A helical minibinder against an insect ubiquitin-like domain

The surface in question is the open face of a small β-sheet, where leucine, isoleucine, valine and methionine side chains lie among short loops and a rim of lysines and glutamines. It belongs to a ubiquitin-like domain-containing protein from Endopterygota, and the binder is a helical chain of 84 residues. All structures and binding outcomes here are computational predictions, and none has been measured.

Target sequence: MIITLKNLQQQTFTIEIDPSKTVKDLKDKIEAQEKYPALHQKLIYAGKILVDDDPLTQYNIDEKKFIVVMVSKPKVAETSTSNTDDAAKERTRYF

Starting binder: SLEARALRGVSRRNKRIYFRVLRRGKRRIRRLLRAGKYRAADDAIYESIATLMRELAKAGASDDVIMRLFKAIYKRLKEVLDAQ

This is the structural model for those sequences.
Amino acid sequence: MIITLKNLQQQTFTIEIDPSKTVKDLKDKIEAQEKYPALHQKLIYAGKILVDDDPLTQYNIDEKKFIVVMVSKPKVAETSTSNTDDAAKERTRYF
Amino acid sequence: SLEARALRGVSRRNKRIYFRVLRRGKRRIRRLLRAGKYRAADDAIYESIATLMRELAKAGASDDVIMRLFKAIYKRLKEVLDAQ
């Protein structure tokens, strides 16, 4: 089956997958094609968040509709590198 | 604003759905953050989006309206999460 997906930037792409495969298999294909880390993907269809171990047939996906793909961000992004830049540049003046 | 543009041409019923889900989502996120449950508060954003999409589809909203409004609600709920 051909699944249509949309992201938050309104970009659309398709994935061809056997409907007997799982949501996890779909996430892995999305990662291979679009480079969204499968672990951080949220897939939303028909008001449901798709669960990794469920077969795709369970959701009755209509090929004329789309699945929303979102990627959650790591919690620590705000503080990861904030305090090192100024000090490092001041030390380069040795002789 | 992104929200004002997203609501342009949206029916009164669909606007009521949007603001109801948004209001409930903000309350839920704030409650979870007060409890120190950041991961659960982040997950609540996606649960609110799923609810919005379900209720808009049930009300007969077009895919264009659904896409515009879920983009708007994501931004609004993310702002609540990031205000901590």

Each mutant is made from the best design so far, the parent, and compared with it. Swaps always refer to binder residues. The starting design is the first parent, and the model cannot place it on the target with confidence.

R54W+K71I+Y74L scores about level with the parent and is not kept. The swaps replace basic residues on helices 3 and 4 with hydrophobic ones and trade a helix 4 tyrosine for leucine. The binder still has no reliable position, so there are no contacts to interpret.

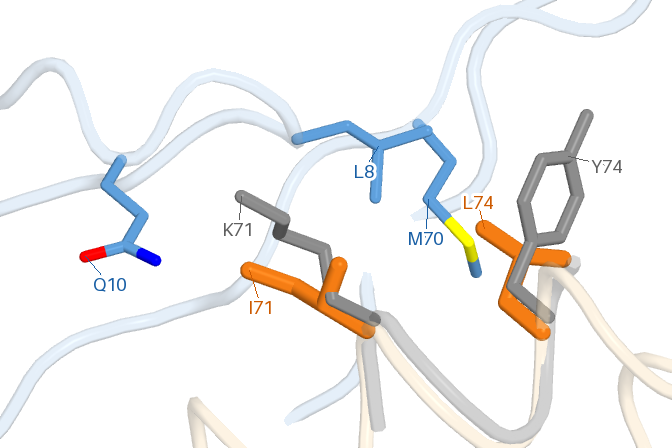
Y74L and K71I near target L8, Q10 and M70, with old side chains in gray, new ones in orange and target residues in blue. Dashes in these pictures mark polar contacts in a single prediction; the text goes by what most predictions agree on, which may be fewer bonds.

With E47M+D63M+Y74F, the modelled interaction gets weaker. Methionines replace acids on helices 3 and 4, and the ring at 74 loses its hydroxyl. Neither design docks convincingly, which leaves the decline unexplained.

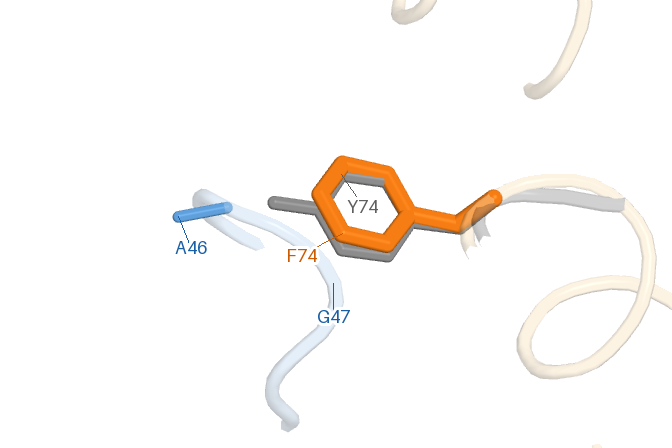
Y74F with target A46 and G47, the old binder superimposed on the new pose.

D43E+E47I+R54T makes no real difference to the score. These helix 3 swaps lengthen one acid and replace two charged residues with β-branched ones, but the placement remains uncertain and the parent stays.

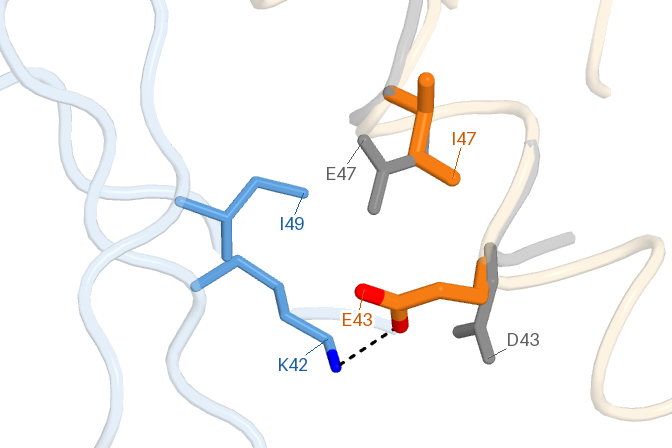
D43E and E47I beside target K42 and I49.

Y46M+F70E scores below the parent. It removes an aromatic ring from each of helices 3 and 4, putting a charge in place of the second. Without a dependable pose on either side, I cannot assign the loss to one swap.

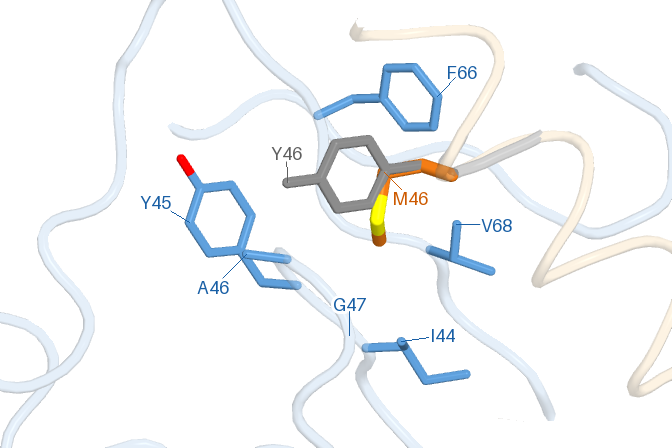
Y46M with target I44 to G47, F66 and V68, the old binder overlaid on the new pose.

Y74K+K78Q scores far above the parent and takes its place. The binder now docks with confidence. On helix 4, K74 rests against target L8, while Q78 finds no lasting partner. Lysine may suit this spot because its methylenes can cover a leucine while its charge stays in water, something the tyrosine, leucine and phenylalanine seen here cannot offer. The swaps arrive together, though, so removing K78 could matter as much.

In this pose, helix 3 lays binder Y46 against target K42, M70 and S72, and binder I49 against target I44 and M70. Helix 4 sets binder M67 among target K6, L8, Q10, F66 and V68.

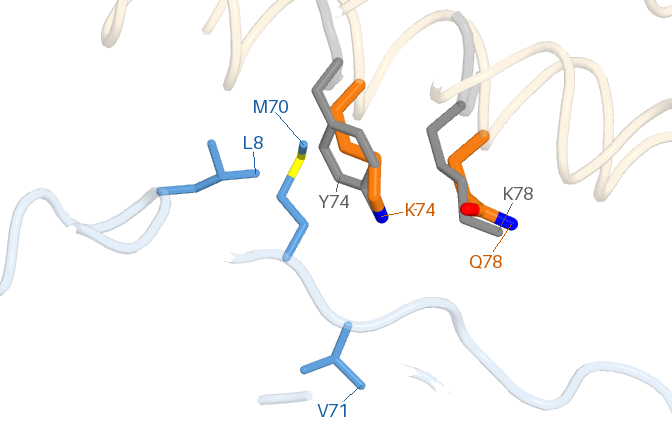
Y74K and K78Q with target L8, M70 and V71.

For E47A+M67Q+L81M, the modelled interaction is much weaker. Of the broad patch that binder M67 covered, Q67 keeps only target Q10, and A47 hardly reaches the target I49 that the glutamate lay against. Position 81 has no stable contact either way. Binder M53 shifts from target A46 and G47 toward V68, and binder F70 picks up target L8 and M70, evidently without compensating. A polar amide in a largely greasy site is my main suspect.

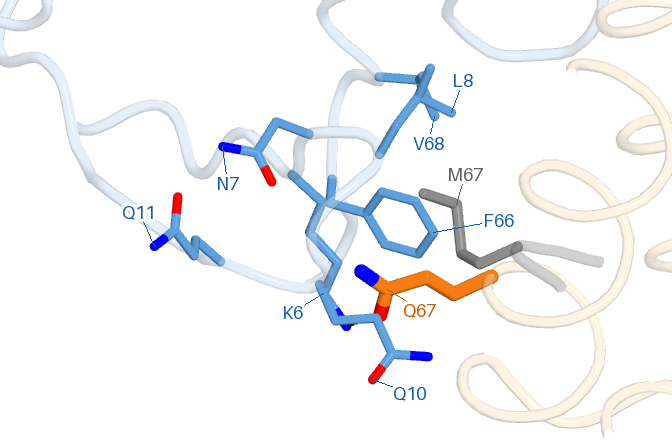
M67Q amid target K6, N7, L8, Q10, Q11, F66 and V68.

Y46F+E47D falls far below the parent. Both swaps look conservative, yet the binder loses its defined pose. The hydroxyl of Y46 may suit the polar company of target K42 and S72, or aspartate may be too short and polar to lie on target I49 as E47 does. This pair cannot separate those explanations.

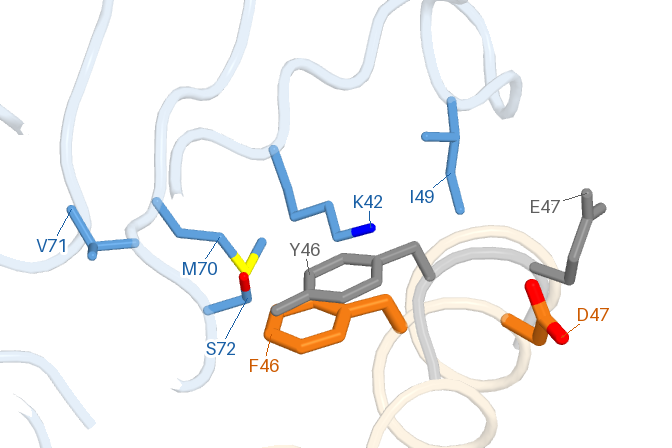
Y46F and E47D next to target K42, I49, M70, V71 and S72.

D42T+I49P+M67I also scores far below the parent, and no reliable docking survives. Binder D42 only grazed target S72, but binder I49 covered target I44 and M70. Proline there removes a backbone hydrogen bond within helix 3 and probably distorts it. Isoleucine at 67, branched close to the backbone, may also fit less well than a flexible methionine.

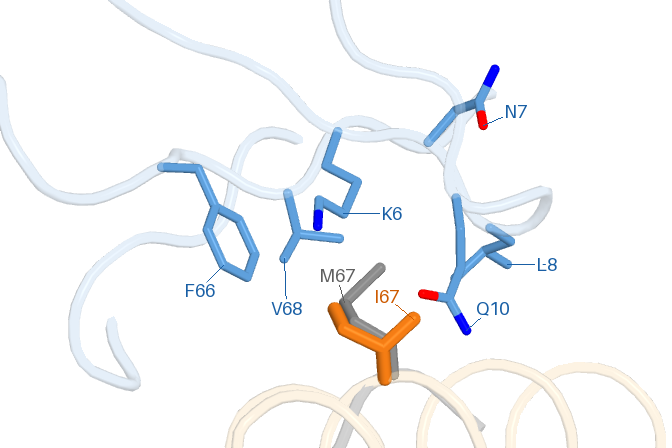
M67I with target K6, N7, L8, Q10, F66 and V68, the mutant superimposed on the parent's pose.

I49L+R54L+F70W weakens the modelled interaction sharply, leaving the placement uncertain. Leucine at 54 cannot make the arginine's hydrogen bond to the backbone of target G47. The other swaps reshape the hydrophobic centre, where binder I49 meets target I44 and M70 and binder F70 meets target V68. Tryptophan could simply be too large there, although any of these swaps might contribute.

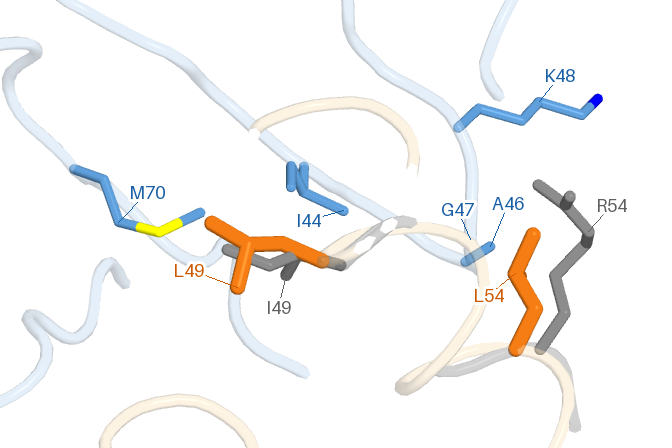
R54L and I49L with target I44, A46, G47, K48 and M70, the mutant overlaid on the parent's pose.

D42N+A50V+D63S comes in far below the parent and has no trustworthy pose. Binder A50 sat just within reach of target I44, G47 and I49, so valine may crowd a spot where helix 3 passes close to the loop. Binder D63 had been lying against target F66, and D42 only brushing target S72.

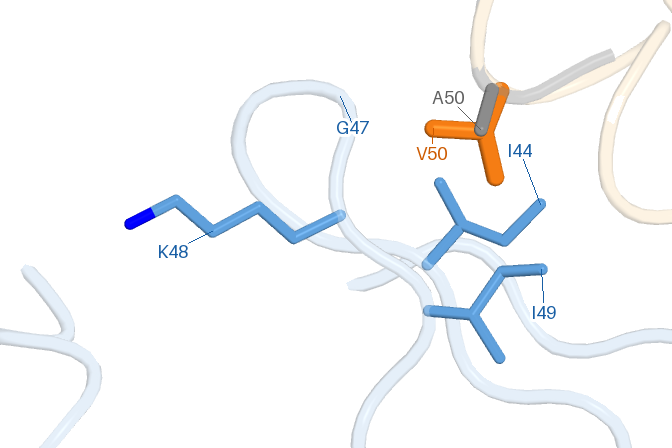
A50V facing target I44, G47, K48 and I49, the mutant placed in the parent's pose.

A50L+D63S gives a much weaker modelled interaction too, again without a settled pose. Binder D42 is intact this time, so swapping it is not required for such a collapse. A larger residue at 50 looks unwelcome, but both mutants also carry D63S, and disturbing the contact with target F66 could account for both.

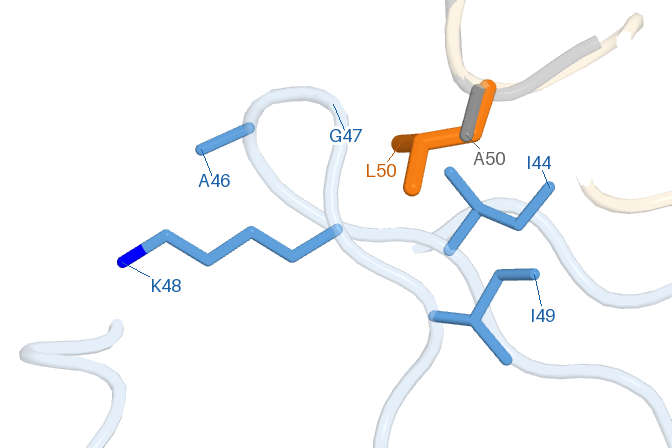
A50L facing target I44, A46, G47, K48 and I49, the mutant placed in the parent's pose.

Y38A+D42N+Y46N scores far below the parent. Here the binder adopts a different pose. Positions 38 and 42 lose their light touches on target K75 and S72, and N46 lies against target A46, away from the tyrosine's site at target K42, M70 and S72. This suggests that the large ring helps hold helix 3 in register.

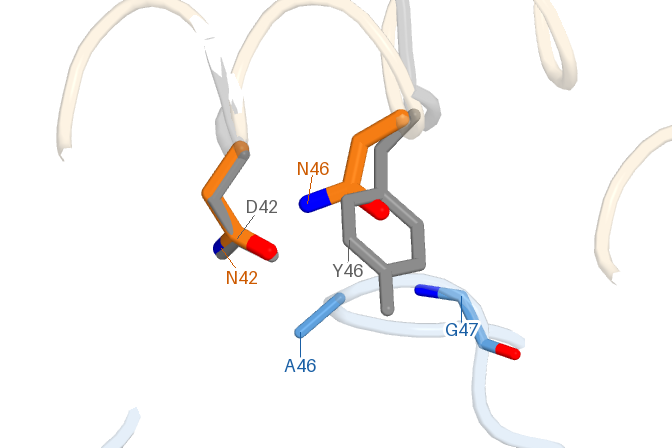
Y46N and D42N with target A46 and G47, the old binder superimposed on the new pose.

With K26M+M53Q+K71R, the modelled interaction gets much stronger, and this mutant becomes the parent, retaining Y74K+K78Q. Binder M53 lay against target I44, A46 and G47. Q53 gives up the I44 contact but stays against G47 and hydrogen-bonds to the backbone of both A46 and G47. An amide suits such a loop, where small side chains leave the main chain accessible. Binder F70 also gains target M70. Position 26 on helix 2 has no regular contact, and R71 only skims target L8 and Q9, as the lysine did. Q53 is thus the likeliest source of the gain, though it is never tested alone.

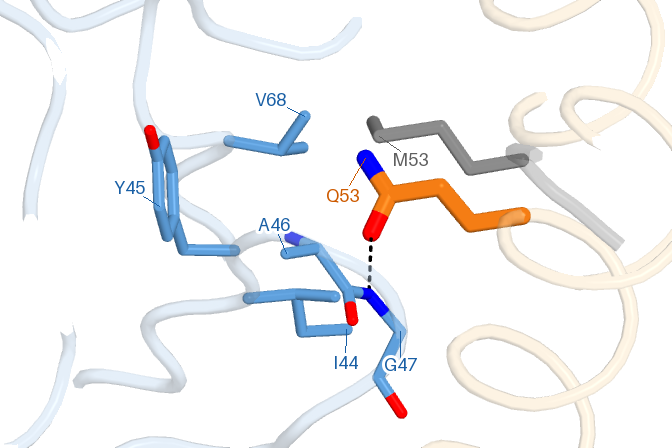
M53Q beside target I44, Y45, A46, G47 and V68.

Q53M+Q78K+E79D lands far below the new parent, and the pose is no longer dependable. Methionine cannot make the side-chain hydrogen bonds to the target loop, but an earlier parent docked with M53, so that is probably not the whole story. Binder Q78 lies against target K73 in the current parent, and restoring lysine could set two positive charges against each other. Binder E79 had no consistent contact to lose.

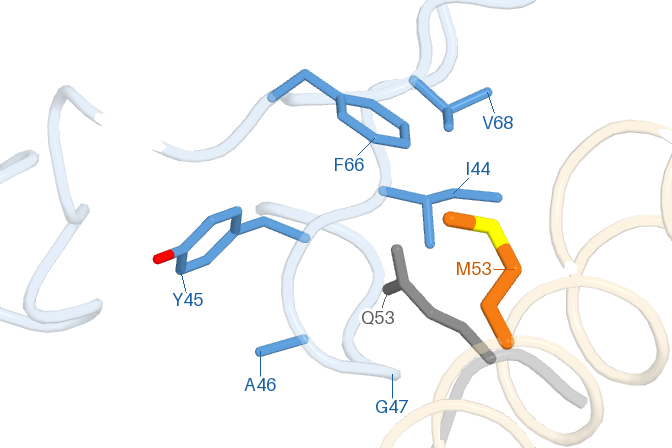
Q53M with target I44 to G47, F66 and V68.

Y46A+Q53L makes the modelled interaction far weaker and leaves no convincing pose. Alanine removes the ring that covered target K42, M70 and S72, while leucine has no polar group for the backbone of target A46 and G47. Helix 3 presumably loses its hold in both places.

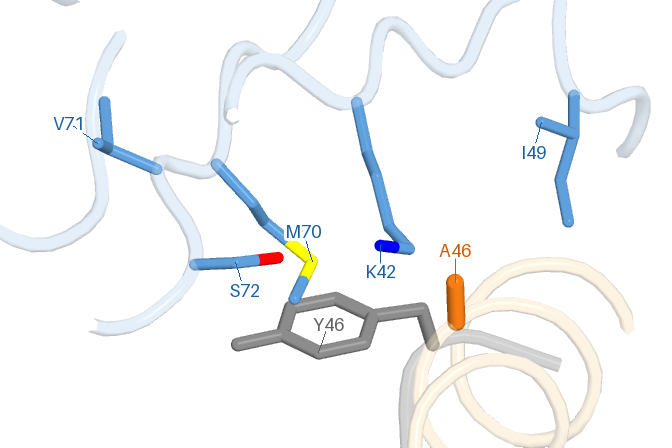
Y46A with target K42, I49, M70, V71 and S72.

A35L+R68W scores about the same as the parent and is not carried forward. Position 35 on helix 2 stays off the interface, and W68 only brushes target Q10, as the arginine did. Binder D64 loses its hydrogen bond to target Q10 at no evident cost. Hydrophobic bulk at these outlying positions seems to add little.

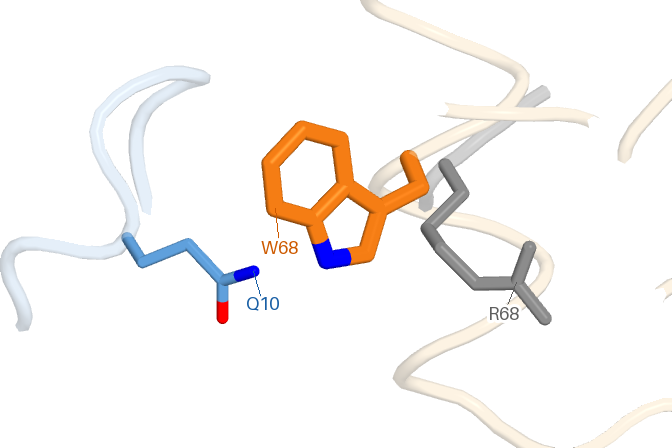
R68W next to target Q10.

E47F+M67F leaves the modelled interaction essentially unchanged, so the parent stands. F67 covers the same target residues as methionine, while F47 makes less contact with target I49 than glutamate did. Binder F70 moves from target M70 to L8, and binder R71 now lies against that leucine and hydrogen-bonds to its backbone. Meanwhile binder Q53 loses its packing on target G47, and D64 its bond to target Q10. Gains and losses appear to cancel.

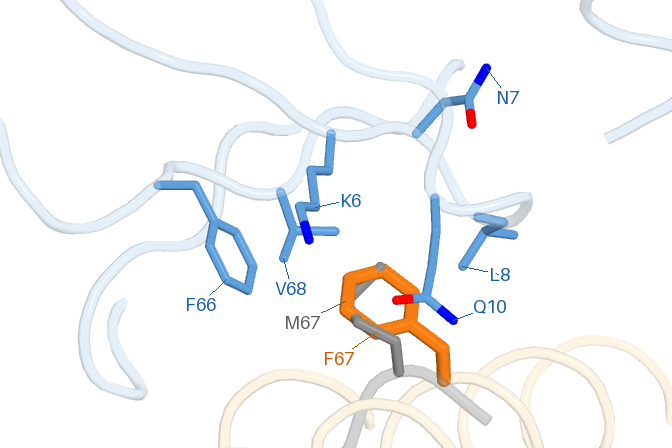
M67F among target K6, N7, L8, Q10, F66 and V68.

R54N+M67F likewise scores level with the parent and is not kept. Binder F70 and R71 again gain contacts with target L8, which points to the shared M67F as the cause. N54 only grazes target G47, losing the arginine's backbone hydrogen bond. Binder Q53 loses its bond to target A46 and its packing on G47, and D64 its bond to target Q10. The R54 bond therefore looks dispensable, at least alongside F67.

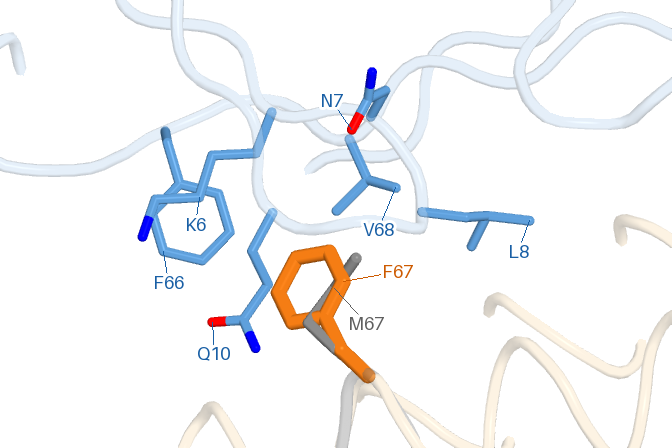
M67F with target K6, N7, L8, Q10, F66 and V68, the old binder overlaid on the new pose.

The best design overall is the starting binder with K26M+M53Q+K71R+Y74K+K78Q. It scores far above the start and has a confidently predicted interface.

Final binder: SLEARALRGVSRRNKRIYFRVLRRGMRRIRRLLRAGKYRAADDAIYESIATLQRELAKAGASDDVIMRLFRAIKKRLQEVLDAQ

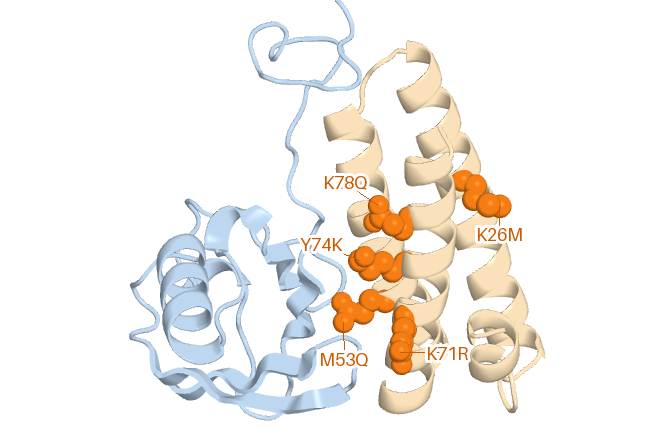
The whole final complex, with the target in pale blue, the binder in pale orange and side chains that differ from the start as orange spheres.

For this target, the predictions favor two helices that cover the hydrophobic sheet and meet its edges with polar groups. In the centre, binder I49 lies on target I44 and M70, and binder F70 on target V68 and M70. Position 67 wants a large nonpolar side chain, methionine or phenylalanine, to span the patch around target L8, F66 and V68. Tyrosine is favored at 46, against target K42, M70 and S72, and every mutant that replaces it scores lower.

At the edges, the models favor glutamine at 53 to hydrogen-bond to the backbone of target A46 and G47, a small residue at 50 against that loop, lysine at 74 over target L8, and uncharged glutamine at 78 beside target K73. Binder D43 and D82 form salt bridges with target K42 and K73, and binder D63 rests on target F66. Binder positions 47, 54 and 68 appear more forgiving.

The things to avoid are proline within helix 3, added bulk at 50, a polar residue at 67, a nonpolar one at 53 and a positive charge facing target K73. Extra hydrophobic residues at the periphery bring no predicted benefit. Since every mutant combines swaps, each of these single-position preferences remains an inference.